The target was the UPF0145 protein AFE_2788 from Acidithiobacillus.

Target sequence: MSAEQKPVLILTINDCPGMRVVRVIGPVYGTGVRSRNIIGNLLGGVRALFGGKQAGYLNMIAQTRDDALEQLAEHARSLGANAVLGMRFDSGEFDAGQGQAMNEVTAYGTAVVVEVQ

Starting minibinder sequence: PYIVFIEEDEDERDEDGRPVFHAYIRDADDDEDDPAPRWRRERLNWAEFIELSREVVLEALAQ

Computed backbone of the complex, before any changes:
């Protein structure tokens, strides 16, 4: 039987209070990319009046960050880490052509092994 | 939990002047459309942040 997925603790601060860093492994990263339909926004002006807040905003932000965090966590696990410290998001936008803008989110930090004291 | 992400609030502080934290918890559950807000815990004070962080690490070690 394969082992269960172990939780990974991801912190934006550079410290892990109440715990001890046993091993510093190194940098880890994960990337999420989601499209933003600029052409659809123009054609769906009536749609934006109906669901702008409830649909596009929450789904896009949550999914892009979740994608990046999932890849970051898997990268850390593959190296034997149980935690990532100093995690930051770096985001950008690029043009994929034909009015389609893409949002990219990269999560990066320092993978470590920590123990509870 | 599969992933526990905890971020420092940029501005908000608790009664002791320490940062407030927000936690985003993702389980290994196959049902991704669960409407419960179990994946988010907001405005953790310092003690709550430490307690959650320690619990996550203890779960990893128990495996």
């Amino acid at each position: 039987m394969s082992a269960e997925q172990k939780p990974v603790l991801i912190l934006t601060i550079n410290d892990c209070p109440g715990m001890r860093v046993v091993r510093v492994i190194g940098p880890v990263y994960g990337t999420g990319v989601r499209s933003r339909n600029i052409i659809g926004n123009l054609l769906g002006g009536v749609r934006a009046l109906f669901g702008g807040k409830q649909a596009g905003y929450l789904n896009m932000i949550a999914q892009t960050r979740d994608d990046a965090l999932e890849q970051l966590a898997e990268h850390a696990r593959s190296l034997g880490a149980n935690a990532v410290l100093g995690m930051r998001f770096d985001s950008g936008e690029f043009d994929a052509g034909q009015g389609q803008a893409m949002n990219e989110v990269t999560a990066y930090g320092t993978a470590v092994v920590v123990e509870v004291q | 939990p599969y992933i526990v992400f905890i971020e420092e609030d940029e501005d908000e502080r608790d009664e002791d002047g320490r940062p407030v934290f927000h936690a985003y918890i993702r389980d290994a559950d196959d049902d991704e459309d669960d409407p419960a807000p179990r994946w988010r815990r907001e405005r953790l004070n310092w003690a709550e942040f430490i307690e959650l962080s320690r619990e996550v690490v203890l779960e990893a070690l128990a495996q």

Every structure here was modeled, and every outcome is a prediction drawn from those models, not a measurement.

## Variant 1: E32G

E32G scored below the starting sequence, which remained the parent. Neither residue made a lasting target contact from this binder loop, although the binder's Arg26 stopped packing against target Glu70. Glycine may have loosened the loop, but the contacts offered no direct explanation.

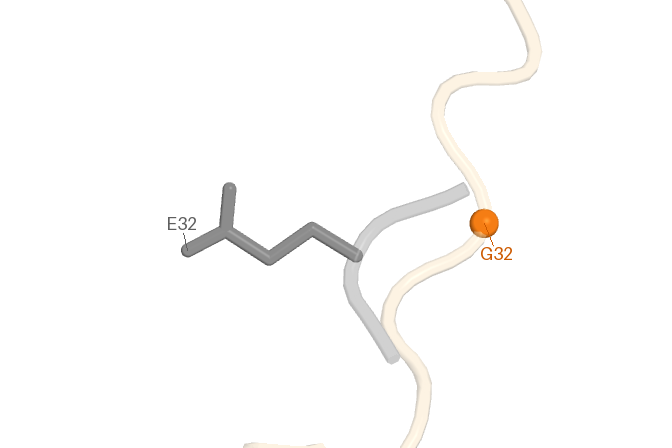
E32G, with the old side chain in gray and the new residue in orange; target residues, blue in close-ups, are too distant to appear here. Each close-up shows one of several predicted models, with close polar atoms joined by dashes; the discussion ignores those that don't recur across predictions.

## Variant 2: F5D+I6M

F5D+I6M was strongly disfavored by the calculation, and the variant could not be placed reliably on the target. In the parent's first strand, Phe5 lay against target Ile10, Thr12, Leu69, Met87 and Phe89, while Ile6 touched target Leu9 and Leu11 and paired with the backbone of Ile10 and Thr12. A carboxylate in Phe5's largely hydrophobic site was the likelier problem, though neither substitution was tested alone.

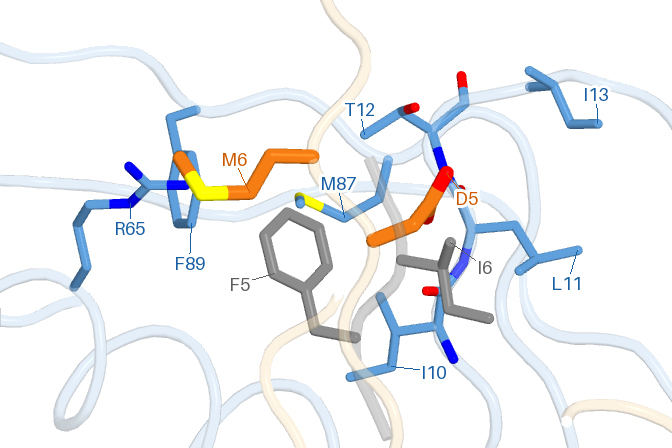
F5D+I6M laid onto the parent's pose, with target Ile10, Leu11, Thr12, Met87 and Phe89.

## Variant 3: R54V

R54V, in the binder's helix, was predicted to be neutral and was not kept. Valine preserved arginine's contact with target Val116 and also touched Gly18, suggesting that this position did not need a long, charged side chain.

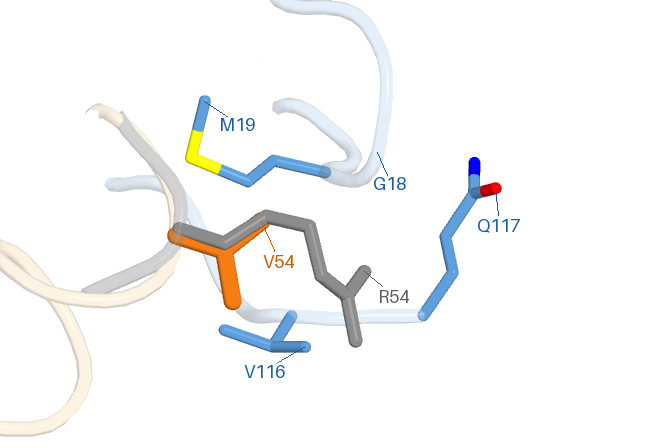
R54V beside target Gly18, Met19, Val116 and Gln117.

## Variant 4: S53F

S53F scored far below the parent sequence. Serine at this helix position touched only target Leu9, whereas phenylalanine also reached Leu11, Cys16, Pro17 and Met19. Meanwhile, binder Val56 lost target Leu9, and binder Glu8 lost target Ile13. Despite its added contacts, the ring was probably too large for the space between helix and target.

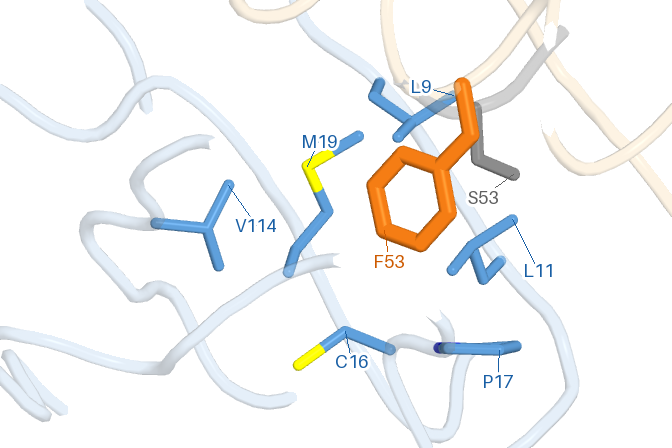
S53F among target Leu9, Leu11, Cys16, Pro17 and Met19.

## Variant 5: L58A

L58A was predicted to be beneficial and became part of the parent sequence. Leucine had rested on target Val116, which alanine only grazed. Elsewhere on the helix, Ser53 gained a contact with target Met19, and Val57 with target Glu115. Trimming the side chain may have let the helix settle more comfortably.

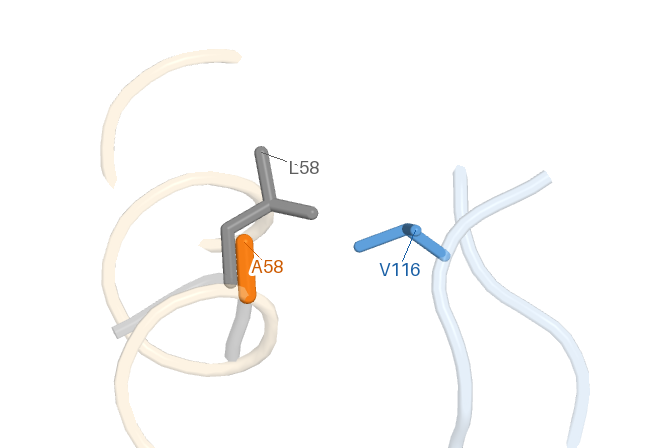
L58A next to target Val116.

## Variant 6: A60W+Q63Y

For A60W+Q63Y the predicted effect was negative, and the pair was dropped. Near the binder's C terminus, Trp60 added target Lys6 and Asn82 to alanine's contact with Pro7. Binder Tyr63 kept glutamine's contact with target Lys6, reached Gln5 and Pro7, and hydrogen-bonded to the Gln5 backbone. These gains did not explain the outcome, and neither substitution could be blamed individually.

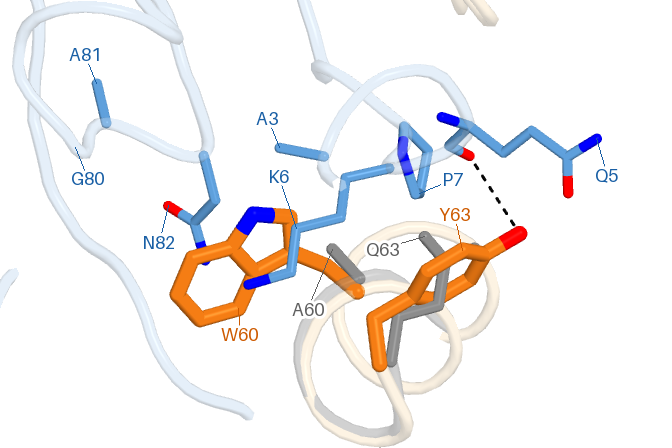
A60W+Q63Y with target Gln5, Lys6, Pro7 and Asn82.

## Variant 7: A58E+A60S

A58E+A60S scored about level with the parent, which was retained. On the helix, Glu58 restored packing against target Val116, and Ser60 stayed on target Pro7 while adding a hydrogen bond to Asn82. Binder Arg54, however, lost the hydrogen bonds it made in this parent to the backbone of target Gly18 and Gln117. Gains and losses may have canceled, or all been minor.

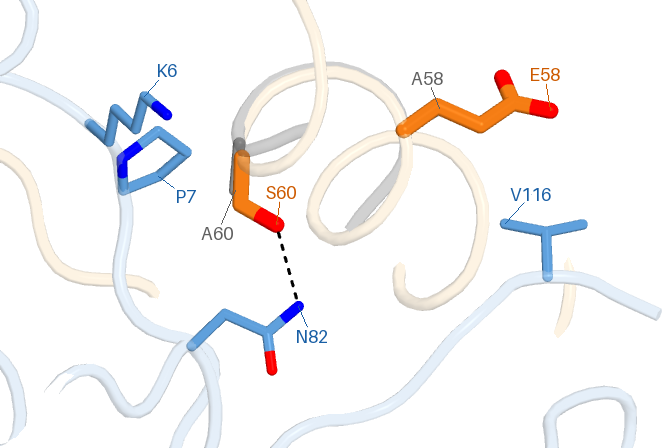
A58E+A60S with target Lys6, Pro7, Asn82 and Val116.

## Variant 8: E7I+V57F

E7I+V57F was predicted to be strongly deleterious, and no dependable model of the complex emerged. In the parent, Glu7 on the first strand touched target Thr12, while Val57 on the helix sat against target Met19, Val114, Glu115 and Val116. Crowding at the more enclosed position 57 was plausible, but this pair alone could not establish it.

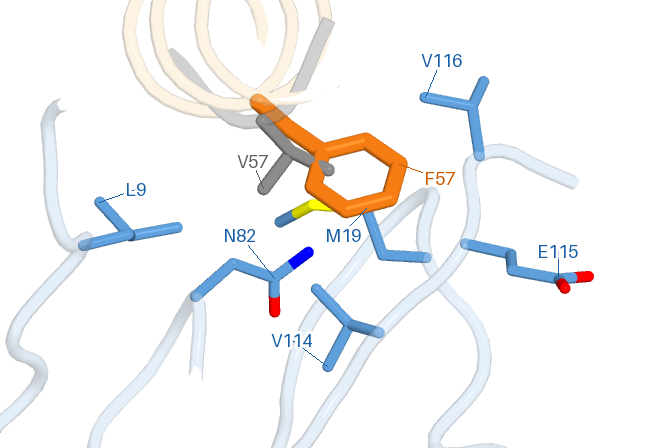
The V57F substitution of this pair, with target Leu9, Met19, Val114, Glu115 and Val116.

## Variant 9: V57F

V57F on its own also scored far below the parent and again gave no reliable placement. It was therefore enough to do the damage, leaving the effect of E7I unknown. Since valine and phenylalanine are both hydrophobic, size and shape probably mattered at the target's Met19, Val114 and Val116 patch.

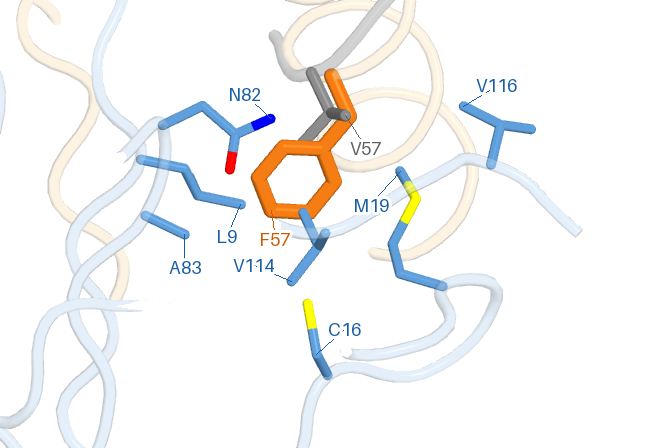
V57F with target Leu9, Cys16, Met19, Val114 and Val116.

## Variant 10: I3R

I3R made little predicted difference and was not adopted. Isoleucine on the first strand lay against Glu70 and Ala73 of the target helix. Arginine kept those contacts, reached Leu69, and formed salt bridges with Asp66 and Glu70. Binder Arg26 lost its own bridge to Glu70, so the new charge may partly have replaced an existing one.

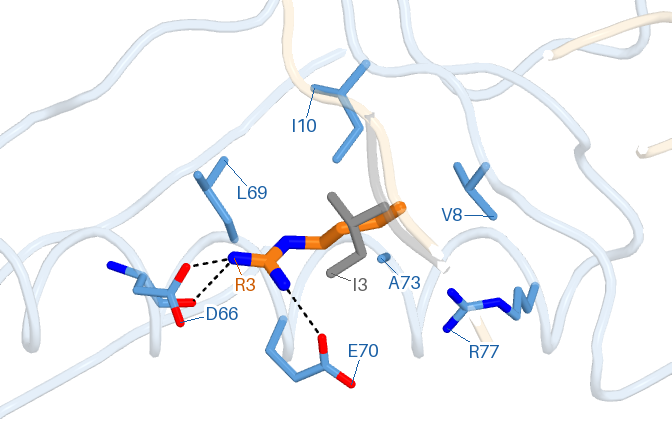
I3R with target Asp66, Leu69, Glu70 and Ala73.

## Variant 11: Y2S

Y2S was favored by the calculation and carried forward. At the start of the first strand, serine gave up tyrosine's side-chain contacts with target Gln5 and Arg77, but its backbone still hydrogen-bonded to Val8 and Arg77. Elsewhere, binder Trp39 came to rest on target Asp66 and Leu69, while binder Phe21 and Phe49 lost target Ile13 and Leu11, respectively. Removing the ring may have allowed a better overall seating.

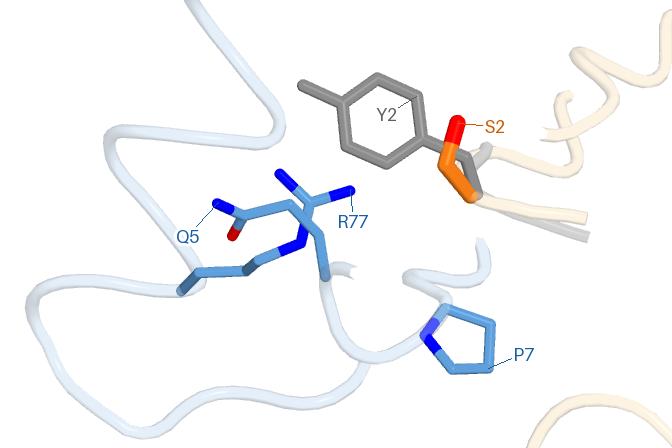
Y2S near target Gln5, Pro7 and Arg77.

## Variant 12: R54P

R54P had a large negative predicted effect. Proline still touched target Val116 but lost arginine's hydrogen bonds to the backbone of Gly18 and Gln117, and binder Ser53 came off target Leu9. Valine had been tolerated here without those bonds, so the likelier cause was distortion of the helix by proline, which lacks a backbone amide hydrogen.

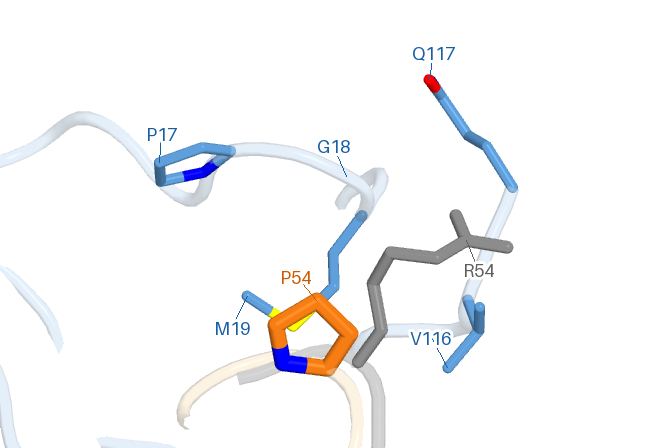
R54P with target Pro17, Gly18, Val116 and Gln117.

## Variant 13: W39Y+A60N

W39Y+A60N scored above the parent sequence and replaced it. In a binder loop, Tyr39 kept tryptophan's packing against target Asp66 and Leu69 and added a hydrogen bond to Glu70. On the helix, Asn60 extended alanine's contact with target Pro7 to Lys6 and Asn82, and hydrogen-bonded to the Pro7 backbone. Both new polar groups found partners without sacrificing packing, but their contributions could not be separated.

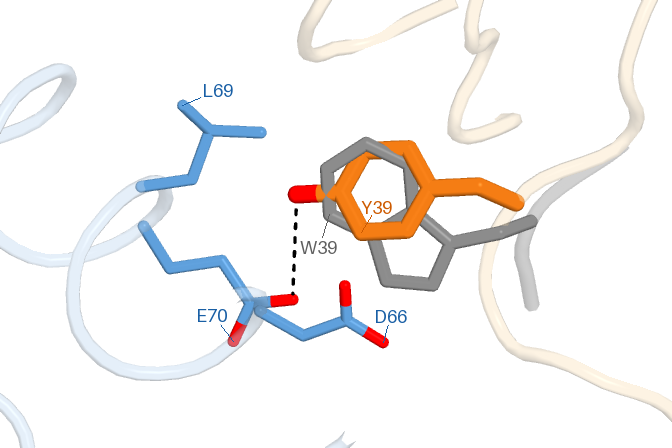
W39Y with target Asp66, Leu69 and Glu70.

## Variant 14: F5L+W46Y

F5L+W46Y was predicted to be neutral, leaving the parent unchanged. On the first strand, Leu5 held on to target Ile10, Leu69 and Met87 but no longer reached Thr12 or Phe89. On the helix, Tyr46 only brushed target Pro17, where tryptophan had packed. Set beside the variant containing F5D, this suggested that position 5 needed hydrophobic character more than an aromatic ring.

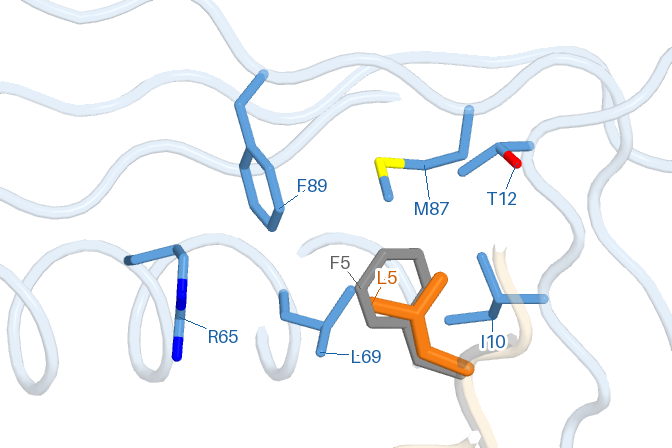
F5L among target Ile10, Thr12, Leu69, Met87 and Phe89.

## Variant 15: F49I

F49I was disfavored by the calculation. From the helix, phenylalanine had spanned target Ile13 and Pro17, whereas isoleucine reached only Pro17. Binder Trp46 picked up Ile13, but binder Tyr39 lost its packing against target Asp66 and its hydrogen bond to Glu70. The shorter, branched side chain may have shifted the binder enough to disturb distant contacts.

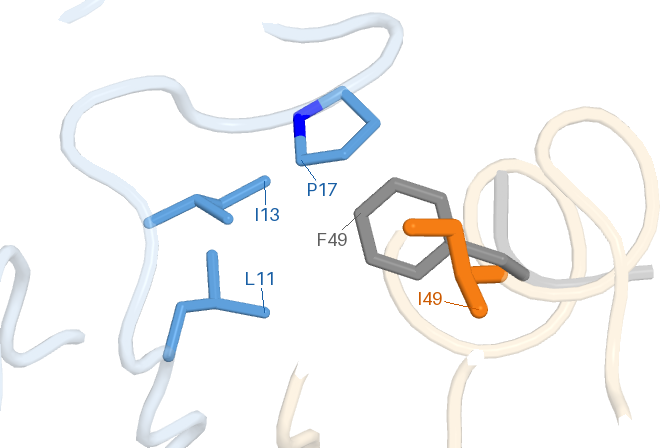
F49I near target Leu11, Ile13 and Pro17.

## Variant 16: R26G

R26G scored about the same as the parent and was not kept. Glycine on the second strand gave up arginine's packing and salt bridge with target Glu70, and binder Tyr39 also lost its hydrogen bond to that residue. These interactions apparently contributed little, as is common for polar contacts that compete with water.

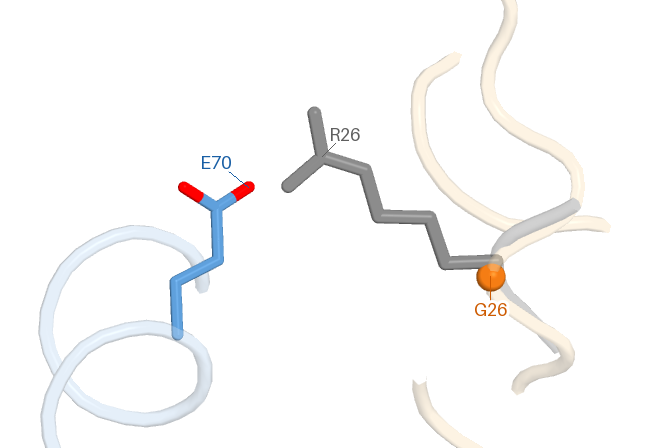
R26G with target Glu70.

## Variant 17: I3K+I6H

For I3K+I6H the predicted effect was strongly negative. Binder Lys3 left target Glu70 and Ala73, and binder His6 lost both the packing against target Leu9 and Leu11 and the backbone pairing with Ile10 and Thr12. Binder Ser2 and Val4 also lost their backbone bonds to target Val8, so much of the strand pairing came undone. Because arginine had been tolerated at position 3, suspicion fell on placing a polar histidine against the leucines, though it was not tested alone.

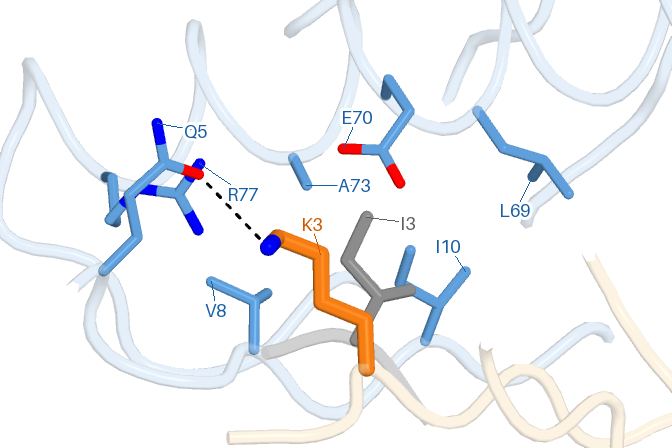
I3K with target Val8, Ile10, Glu70 and Ala73.

## Variant 18: Y39F

Y39F was neither favored nor disfavored, and tyrosine stayed. Phenylalanine in this loop lay against target Asp66, Leu69 and Glu70 without the hydrogen bond to Glu70. The hydroxyl thus seemed dispensable, making that bond an unlikely explanation for the earlier gain from W39Y+A60N.

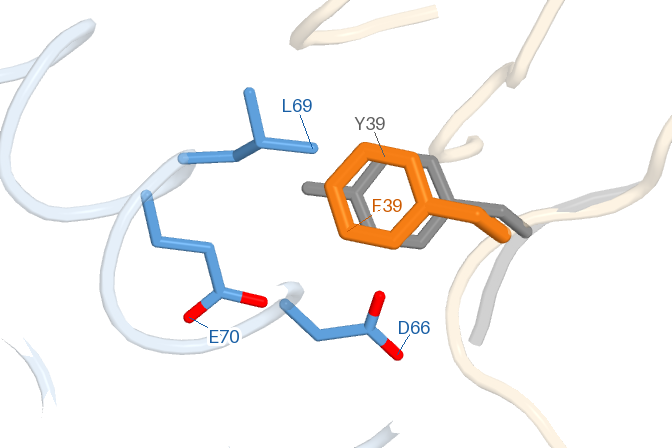
Y39F beside target Asp66, Leu69 and Glu70.

## Variant 19: R38H+R54Q

R38H+R54Q was predicted to be neutral and was not adopted. Arg38, in a binder loop, had formed salt bridges with target Asp66, Asp67 and Glu70, whereas histidine made no persistent contact. The arginine had also been close to target Arg34, so relief of that repulsion may have offset the loss. On the helix, Gln54 lost the bond to target Gln117 but kept the Gly18 backbone bond and the Val116 contact.

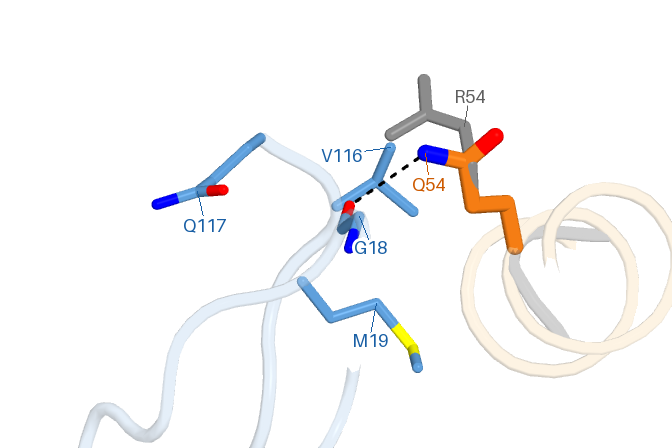
R54Q with target Gly18, Met19, Val116 and Gln117.

## The resulting design

The best design was variant 13, which carried Y2S+W39Y+L58A+A60N and scored far above the starting sequence, with a confidently predicted interface.

Final sequence: PSIVFIEEDEDERDEDGRPVFHAYIRDADDDEDDPAPRYRRERLNWAEFIELSREVVAENLAQ

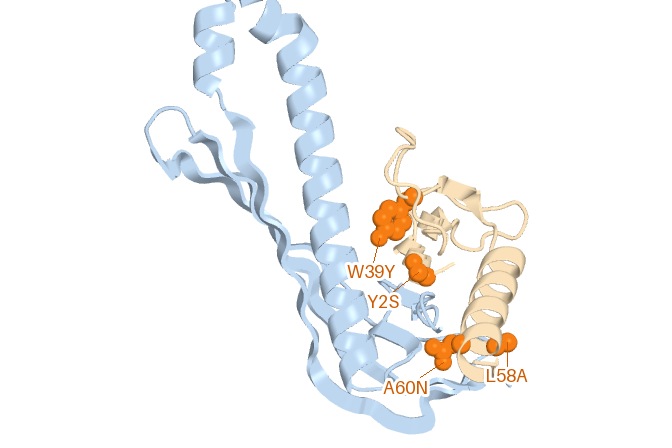
The whole final complex, with the target in pale blue, the binder in pale orange and the side chains that differ from the start as orange spheres.

## What this target wants from a binder

The predictions favored a binder strand whose residues 2, 4 and 6 paired with the backbone of target Val8, Ile10 and Thr12. They favored hydrophobic side chains along it: phenylalanine or leucine at position 5, facing target Ile10, Leu69 and Met87, and isoleucine at position 6, facing Leu9 and Leu11. Serine was preferred to tyrosine at position 2.

On the binder helix, the calculation preferred phenylalanine at 49 to span target Ile13 and Pro17, a small residue at 53 against Leu9 and Met19, and compact valine at 57 against Met19, Val114 and Val116. Alanine scored above leucine at 58, and asparagine at 60 was favored in combination with tyrosine at loop position 39. Salt bridges to the target's acidic helix could be added or removed with little predicted effect.

The changes to avoid, according to these predictions, were phenylalanine at binder position 53 or 57, proline at 54 and, less severely, glycine at 32 or isoleucine at 49. Paired substitutions also argued against charged or polar residues at 5 and 6, and against large aromatics at 60 and 63 together. Overall, the models favored intact strand pairing and side chains sized to their sites over simply adding contacts.